# A nanobody against a KaiC domain-containing protein

The target was a KaiC domain-containing protein, or possibly one domain of it: MKRKKGCLNLRNDGMISTGLPYLDKLLGGGFPKNTVILISGGPGAGKTLFSLNFLLEGAKKGEKSCYISLMENKDELLRACKGIRSLENVENYINKNFVIQGMELSENESNRTFNMKSFVNLLNQYPQIDRVVIDNVNKLLLYAADKKKYRRYFSDLVKELKKRFSCSLIICESVDTDSGNGEAYECDGVIKLSFIELEEKPKRILEVHKLRYSSFEPMVPHEFVVGKEGLKLKKTTVI

The starting binder was a nanobody (VHH) of 113 residues: EVQLVESGGGVVQPGGSLRLSCVASRITFSSDAMAWYRQTPGNQRDWLATITARGRTYYADSVKGRFTVSRDNAKNTVYLQMNSLRPEDTALYYCRDLFRDYWGQGTLVTVSS

Computed backbone of the complex, before any changes:
Amino acid sequence: MKRKKGCLNLRNDGMISTGLPYLDKLLGGGFPKNTVILISGGPGAGKTLFSLNFLLEGAKKGEKSCYISLMENKDELLRACKGIRSLENVENYINKNFVIQGMELSENESNRTFNMKSFVNLLNQYPQIDRVVIDNVNKLLLYAADKKKYRRYFSDLVKELKKRFSCSLIICESVDTDSGNGEAYECDGVIKLSFIELEEKPKRILEVHKLRYSSFEPMVPHEFVVGKEGLKLKKTTVI
Amino acid sequence: EVQLVESGGGVVQPGGSLRLSCVASRITFSSDAMAWYRQTPGNQRDWLATITARGRTYYADSVKGRFTVSRDNAKNTVYLQMNSLRPEDTALYYCRDLFRDYWGQGTLVTVSS
């Protein structure tokens, strides 16, 4: 009968915890297996910390986690974690089951289009990985020859990630759902993080805009707290 | 502390073959993916091949079809079989434990006529 289609309680084995208990509850256990989730938001919205927390959750469970950084080096990522209690343990998993891999573009590559073959070679170096984060797609777009080629390469990237990993996050810097280049349509899920003023006070908001293969209430804003005690998603909705 | 020791390098003529070995001295690596890299003077280390704990293999395009990575977990050893060697394969060859980020000291391969 019914553990395959729409039956949430029998499919929890195939769900990937987000590392945020309330978000897991809202999503029926977390992200579906073999999915690619776009994490979109503007500066200060918490995209990097959300994504590190997702990887750390995997590492705590004995999974292999990989953060592919096009923007920051390893030391800067680790420094960001030290001020947050729930993330301070990430160094304990480095050199065990948590890998931070930088990818720097050379000056020769600054004059070239994004090359999917080079990215596949990077992924092939780390085939024994369960969770991956790519931070961020805006750097890749910067070096694309044109938007049509970027859109095709992004689609191919999503396909490669789905073949290889239990769950992948792609970070996108944008105040909108995506960068305007179709990323949201290609991904299996979209989480939007925003930094808004509510009652004259700034608050971080998390919204799930899309998640294939799962039931959830779309576009319900929840306060996302980033503090010394950790990251959490509040049950209080923001309307 | 883990030590990774590469061996099997040497001088070979173009078209020849060599088999490199990488032995871990103080732990088993049966649960870790292992990789081979090479480095020429003045350049960054180039990835060549990766083998997972369960034996799946991945290759850089530059060596696919010529190089074969394998492992023997009982001997705590990873191998790189290099065939149809070319002068541009001359390099210092390293093995690496991908999750522990350990590197060996390298073994030199020279391909010359």
């Amino acid at each position: 009968m019914k553990r395959k289609k729409g039956c949430l309680n029998l499919r929890n084995d195939g769900m990937i915890s987000t590392g945020l208990p309330y978000l897991d509850k809202l999503l029926g256990g977390g992200f579906p297996k073999n999915t690619v989730i776009l994490i979109s938001g503007g500066p200060g919205a918490g995209k990097t910390l959300f994504s590190l927390n997702f990887l750390l959750e995997g590492a705590k469970k004995g999974e292999k986690s990989c953060y592919i950084s096009l923007m920051e080096n390893k030391d800067e990522l680790l420094r960001a974690c030290k001020g947050i209690r729930s993330l301070e343990n990430v160094e304990n998993y480095i050199n065990k089951n948590f890998v931070i891999q930088g990818m720097e573009l050379s000056e020769n590559e600054s004059n070239r289009t994004f090359n999917m073959k080079s990215f596949v070679n990077l992924l092939n170096q780390y085939p024994q990985i369960d969770r991956v984060v790519i931070d961020n797609v805006n750097k890749l777009l910067l070096y694309a020859a044109d938007k049509k080629k970027y859109r095709r390469y992004f689609s191919d990237l999503v396909k490669e990630l789905k073949k290889r990993f239990s769950c992948s996050l792609i970070i996108c810097e944008s105040v909108d759902t995506d960068s305007g280049n179709g990323e949201a349509y290609e991904c299996d899920g979209v989480i939007k993080l925003s930094f808004i003023e509510l009652e004259e006070k700034p608050k971080r908001i998390l919204e799930v805009h899309k998640l294939r293969y799962s039931s959830f209430e779309p576009m319900v804003p929840h306060e996302f707290v980033v503090g010394k005690e950790g990251l959490k998603l509040k049950k209080t909705t923001v309307i | 502390e883990v030590q990774l020791v590469e061996s099997g390098g040497g001088v070979v003529q173009p078209g020849g073959s060599l088999r490199l070995s990488c032995v871990a001295s103080r732990i088993t690596f049966s649960s870790d993916a292992m990789a081979w890299y090479r480095q020429t003077p003045g350049n960054q280390r180039d990835w060549l091949a990766t083998i997972t704990a369960r034996g799946r293999t991945y290759y850089a395009d530059s060596v696919k079809g010529r190089f074969t990575v394998s492992r023997d977990n009982a001997k705590n050893t990873v191998y790189l079989q290099m065939n149809s060697l070319r002068p541009e394969d001359t390099a210092l060859y390293y093995c690496r434990d991908l999750f522990r980020d350990y590197w060996g000291q390298g073994t030199l391969v020279t391909v010359s006529s």

## The site

The site on the target comprised the helical residues K117, N121, N124 and Q125, the loop stretch Y126, P127, Q128 and I129, a second loop carrying N95 and K96, and the strand residues K64 and V99. Numbering runs sequentially along each chain, without an antibody numbering scheme. All structures and outcomes described here were computed from models of the interface, and none was measured.

In the starting nanobody, W47 lay against the target's N121, N124 and Q125, Y37 hydrogen-bonded to Q125, and D61 formed a salt bridge with K117. CDR1 and CDR2 addressed the target's P127 and Q128, while CDR3 reached Y126 and the strands. Each candidate carried one substitution in the binder and was compared with the incumbent, the best design up to that point.

## CDR2 and CDR3 around the target's Y126 and Q128

The first candidate carried A53T in CDR2, and the modelled interface improved. Alanine had hydrogen-bonded to the target's Q128 through its backbone, the only means it had. Threonine brought a hydroxyl and made a side-chain hydrogen bond to the same glutamine, and the binder's L98 also came to rest on the target's Y126. A short polar side chain probably suited this spot because a glutamine amide can both donate and accept hydrogen bonds. This candidate became the incumbent.

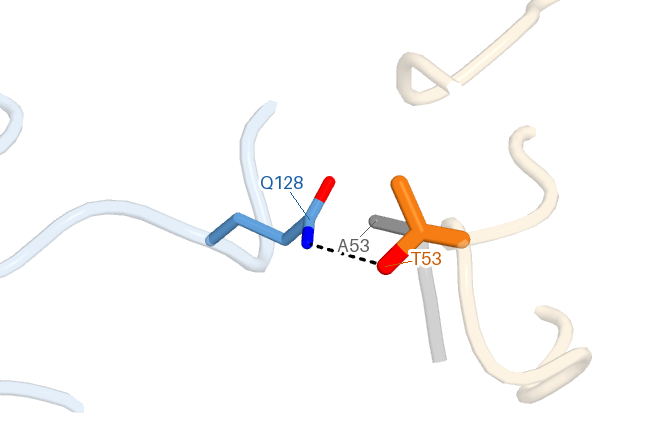
A53T beside the target's Q128, with the old side chain in gray, the new one in orange and target residues in blue. Dashes in these pictures mark polar contacts in a single prediction; the description keeps to bonds found in a majority of the models.

R100T, in CDR3, was disfavored by the calculation. Arginine and threonine alike only grazed the target's N95, so the local contacts did not explain the result. Elsewhere, the binder's D32 gained a salt bridge with the target's K64, while T53 lost its hydrogen bond to Q128. That exchange may have been a poor one, and R100 was retained.

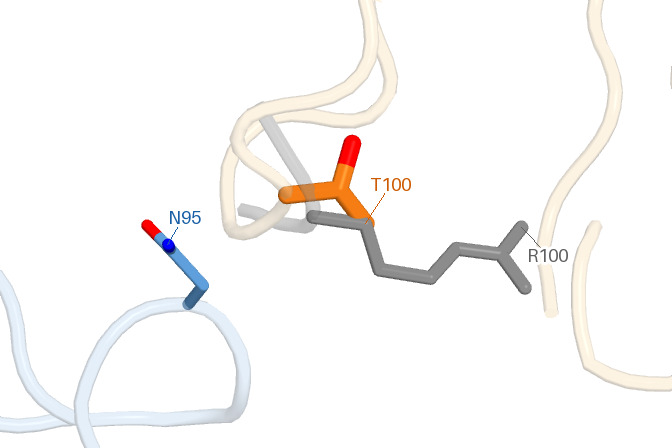
R100T, shown with the target's N95.

With R96I, also in CDR3, the modelled interface deteriorated sharply. The arginine had hydrogen-bonded to the target's Y126, and the isoleucine variant could not be placed reliably on the target. Isoleucine is shorter and has no polar group in its side chain, which suggested that arginine's reach and hydrogen bonding mattered here. The incumbent stood.

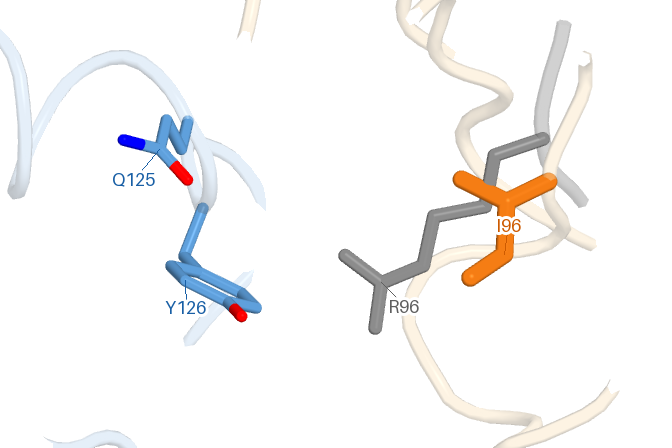
R96I, shown with the target's Q125 and Y126.

The calculation strongly disfavored F99L in CDR3. Phenylalanine had spread across the target's K64, V99, Y126, Q128 and I129, whereas leucine left the complex without a dependable binding mode. A flat ring and a branched aliphatic chain fill space differently, so leucine may have fitted this surface badly, though there were no trustworthy new contacts to confirm it. F99 stayed.

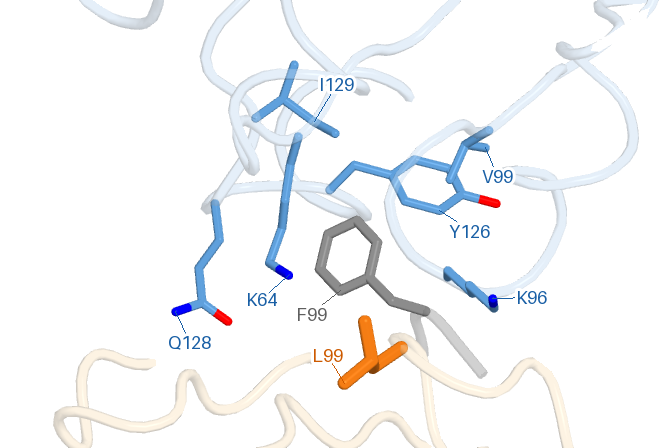
F99L laid onto the earlier design's pose, with the target's K64, K96, V99, Y126, Q128 and I129.

## The face over P127 and the contact with N95

T50H, at the start of CDR2, caused a large deterioration of the modelled interface. Threonine had hydrogen-bonded to the backbone of the target's Q125 and lain against P127. With histidine, the position of the nanobody became uncertain. A residue so close to the target's main chain probably had little room for an imidazole ring, and the substitution was discarded.

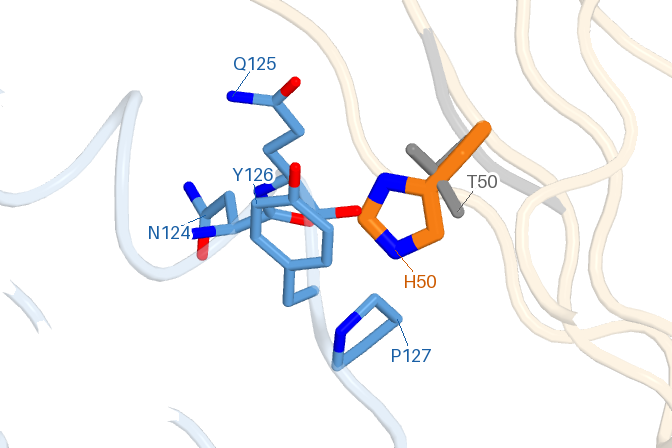
T50H laid onto the earlier design's pose, with the target's N124, Q125, Y126 and P127.

Nearby in CDR2, T52L was also heavily disfavored. The threonine had sat against the target's P127 and Q128, and no convincing complex emerged with leucine. Although a hydrophobic residue can pack well on proline, leucine may have been too bulky, or too nonpolar beside the glutamine. The incumbent was unchanged.

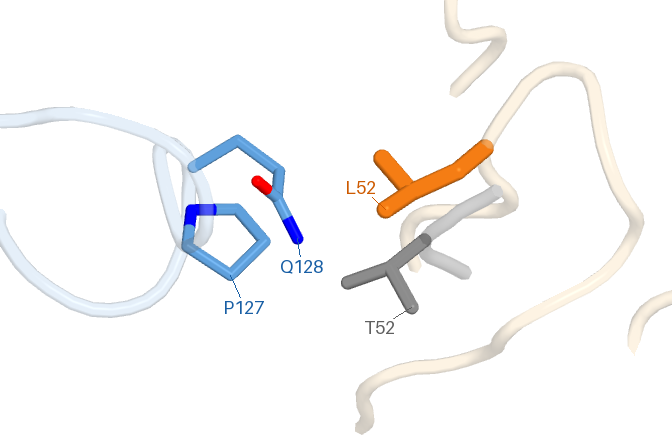
T52L, shown with the target's P127 and Q128.

The next candidate put R100N into CDR3, and the modelled interface deteriorated. Asparagine packed against the target's N95, which arginine had only brushed, so the contacts gave no reason for the decline. Both replacements at this position removed a long, positively charged side chain. Arginine may therefore have contributed through its charge or through the shape of CDR3, and it was kept.

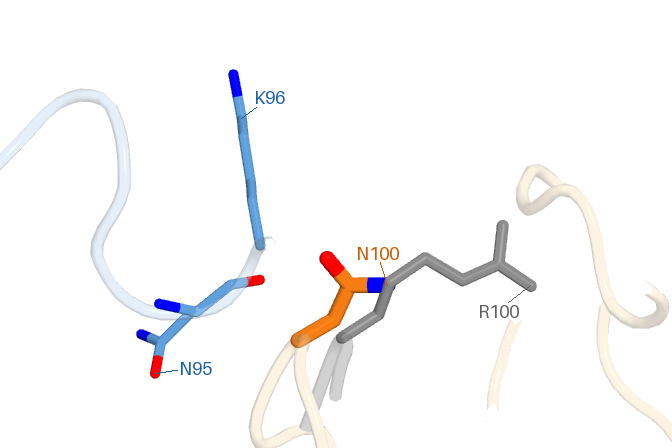
R100N, shown with the target's N95 and K96.

## CDR2 from position 52 to position 59

T52D was favored by the calculation. Aspartate lay against the target's P127 and Q128, just as threonine had. Elsewhere, the binder's D61 packed against the target's K117, and F99 lost its contact with Q128. No new hydrogen bond or salt bridge appeared at position 52, so the contacts did not fully account for the gain. Set beside T52L, the result suggested a preference for a compact polar side chain. The new incumbent carried A53T and T52D.

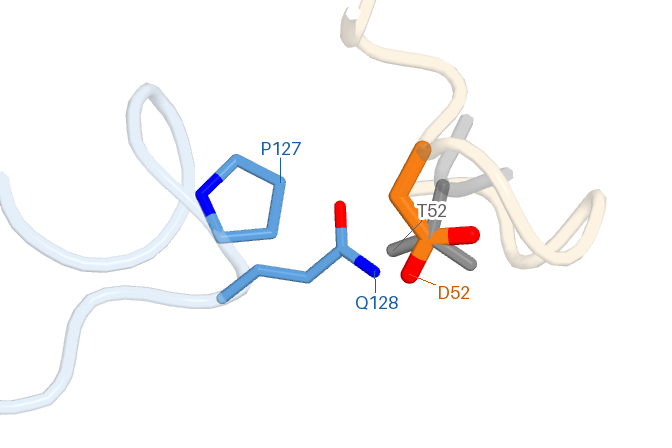
T52D, shown with the target's P127 and Q128.

Under Y58L, the modelled interface deteriorated severely. The tyrosine had covered the target's N124 and P127, and the prediction found no settled arrangement for the leucine variant. Aromatic rings often stack well against proline, and leucine probably could not supply an equivalent flat surface. Y58 remained.

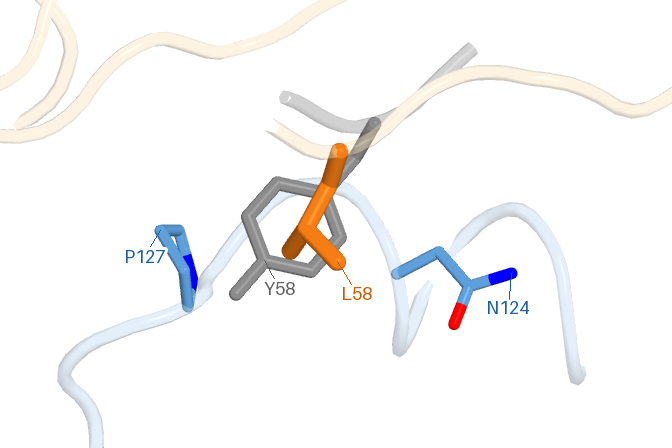
Y58L, shown with the target's N124 and P127.

Y59K, one residue along, left the modelled interface essentially unchanged. Neither tyrosine nor lysine made a consistent contact with the target, which probably explained why such a change in chemistry mattered so little. The substitution was not adopted.

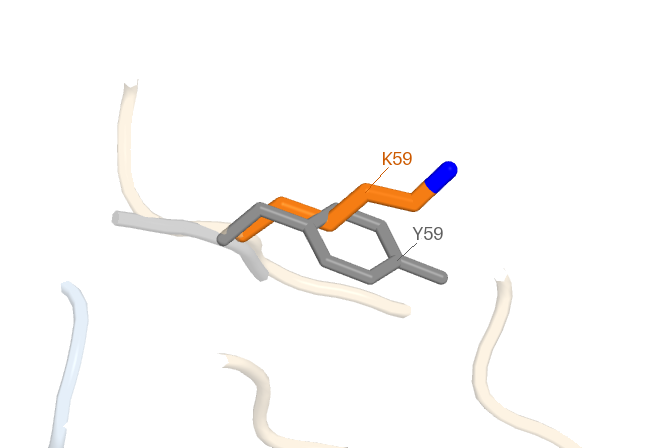
Y59K, with no target residue close enough to be drawn.

The calculation came down strongly against D52H. Aspartate had fitted against the target's P127 and Q128, but histidine yielded no reliable model of the complex. Histidine is polar, so polarity alone was apparently insufficient. Threonine and aspartate had been accommodated while the larger leucine and histidine had not, making size the simplest explanation. D52 was retained.

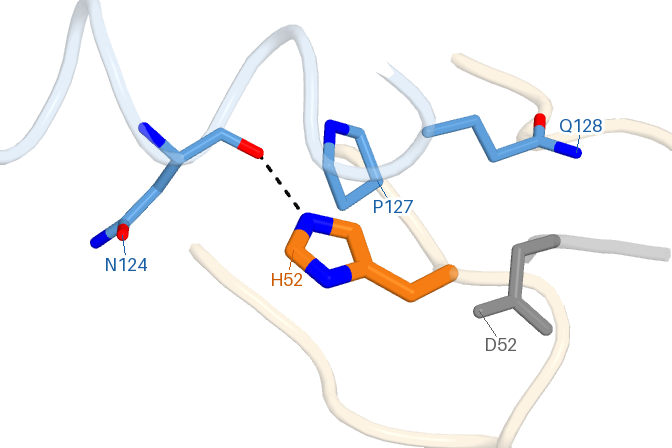
D52H, shown with the target's N124, P127 and Q128.

## CDR3 along Y126 and the strands, and the edge of CDR2

With L98V in CDR3, the modelled interface improved. Valine rested on the target's Y126 as leucine had, but the surrounding contacts shifted. The binder's R96 now packed on Y126 too, and A33 met P127. Meanwhile Y37 stopped packing against the target's Q125, and F99 lost its backbone hydrogen bond to K96. The shorter hydrophobic side chain may have let the nanobody settle more closely around Y126 and P127. L98V joined A53T and T52D in the incumbent.

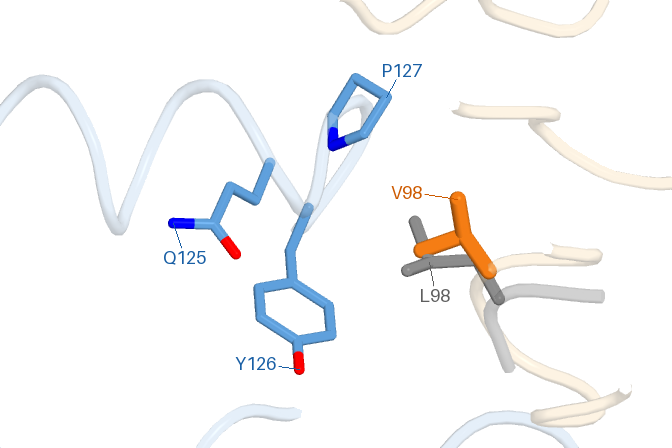
L98V, shown with the target's Q125, Y126 and P127.

Y59K was tried again on this incumbent, and the calculation was indifferent to it. As before, neither side chain engaged the target steadily, so the change in CDR3 seemed to have given this CDR2 position no new role. Tyrosine stayed.

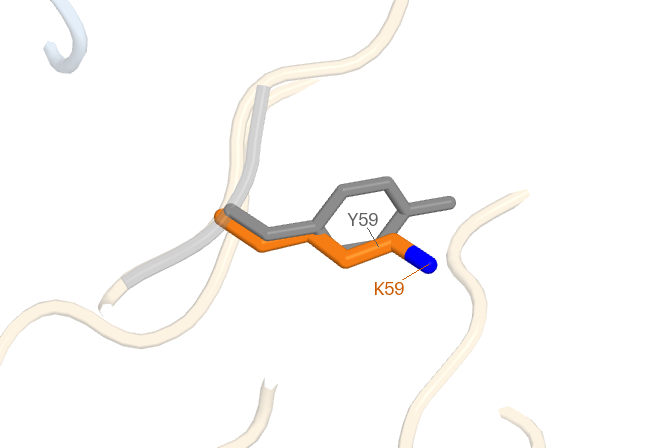
Y59K on the design carrying L98V, with no target residue near enough to be drawn.

V98G brought a steep deterioration of the modelled interface. Glycine scarcely reached the target's Y126, where valine had packed. The binder's R96 and F99 also lost their packing on that tyrosine, and T53 lost its backbone hydrogen bond to Q128. New bonds to the target's K64, from the backbone of S31 and the charged side chain of D32, did not compensate. Position 98 seemed to need a compact hydrophobic side chain to organize the contacts around Y126, and glycine may also have loosened the loop. V98 was kept.

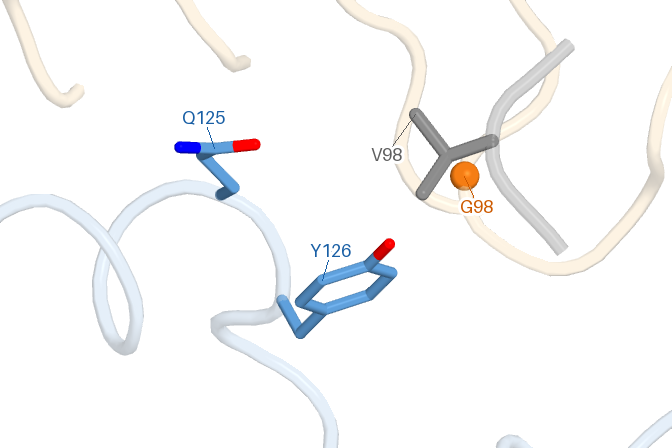
V98G, shown with the target's Q125 and Y126.

F99V made no appreciable difference to the modelled interface. Phenylalanine had contacted the target's K64, V99, Y126 and I129, whereas valine contacted K64 and N97. The binder's R100 now packed on the target's N95 and K96 and hydrogen-bonded to N95 through its backbone, which may have offset the missing ring. An aromatic residue was therefore not indispensable here. The contacts did not explain why leucine had fared so much worse, although it had been tested on an earlier incumbent. F99 was retained.

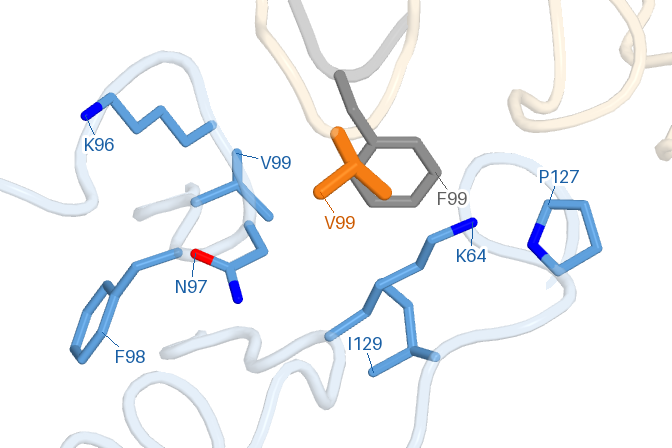
F99V, shown with the target's K64, K96, N97, F98, V99, P127 and I129.

## What the target wants from a binder

The best design overall combined T52D, A53T and L98V. The calculation favored it over the starting nanobody by a wide margin and predicted its interface with confidence, though whether it really binds is unknown.

Its sequence was: EVQLVESGGGVVQPGGSLRLSCVASRITFSSDAMAWYRQTPGNQRDWLATIDTRGRTYYADSVKGRFTVSRDNAKNTVYLQMNSLRPEDTALYYCRDVFRDYWGQGTLVTVSS

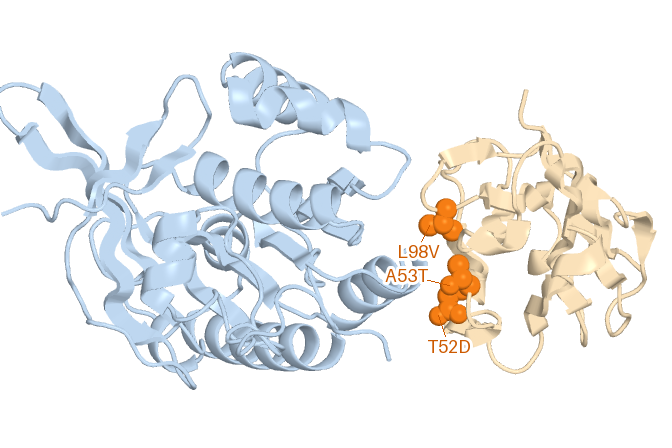
The whole final complex, with the target in pale blue, the binder in pale orange and the side chains that differ from the start as orange spheres.

The predictions favored a close fit around the target's Y126, P127 and Q128. In CDR2, that meant small polar residues at positions 50 and 52, with threonine at the former and preferably aspartate at the latter. It also meant a hydrogen-bonding threonine at 53 for Q128 and the aromatic Y58 over N124 and P127. In CDR3, they favored R96 for hydrogen bonding to Y126 and a compact hydrophobic valine at 98 for packing against it. Position 99 accepted phenylalanine or valine, and position 100 did best as arginine. The binder's Y37, W47 and D61 held the helical side of the site but were never varied, while position 59 appeared to matter little.

The predictions argued against bulkier residues at 50 and 52, leucine at 58 or 99, isoleucine at 96, glycine at 98 and short neutral residues at 100. They also gave no support to trading contacts at the target's Y126 and Q128 for a salt bridge with K64, since both candidates that gained that bridge were disfavored.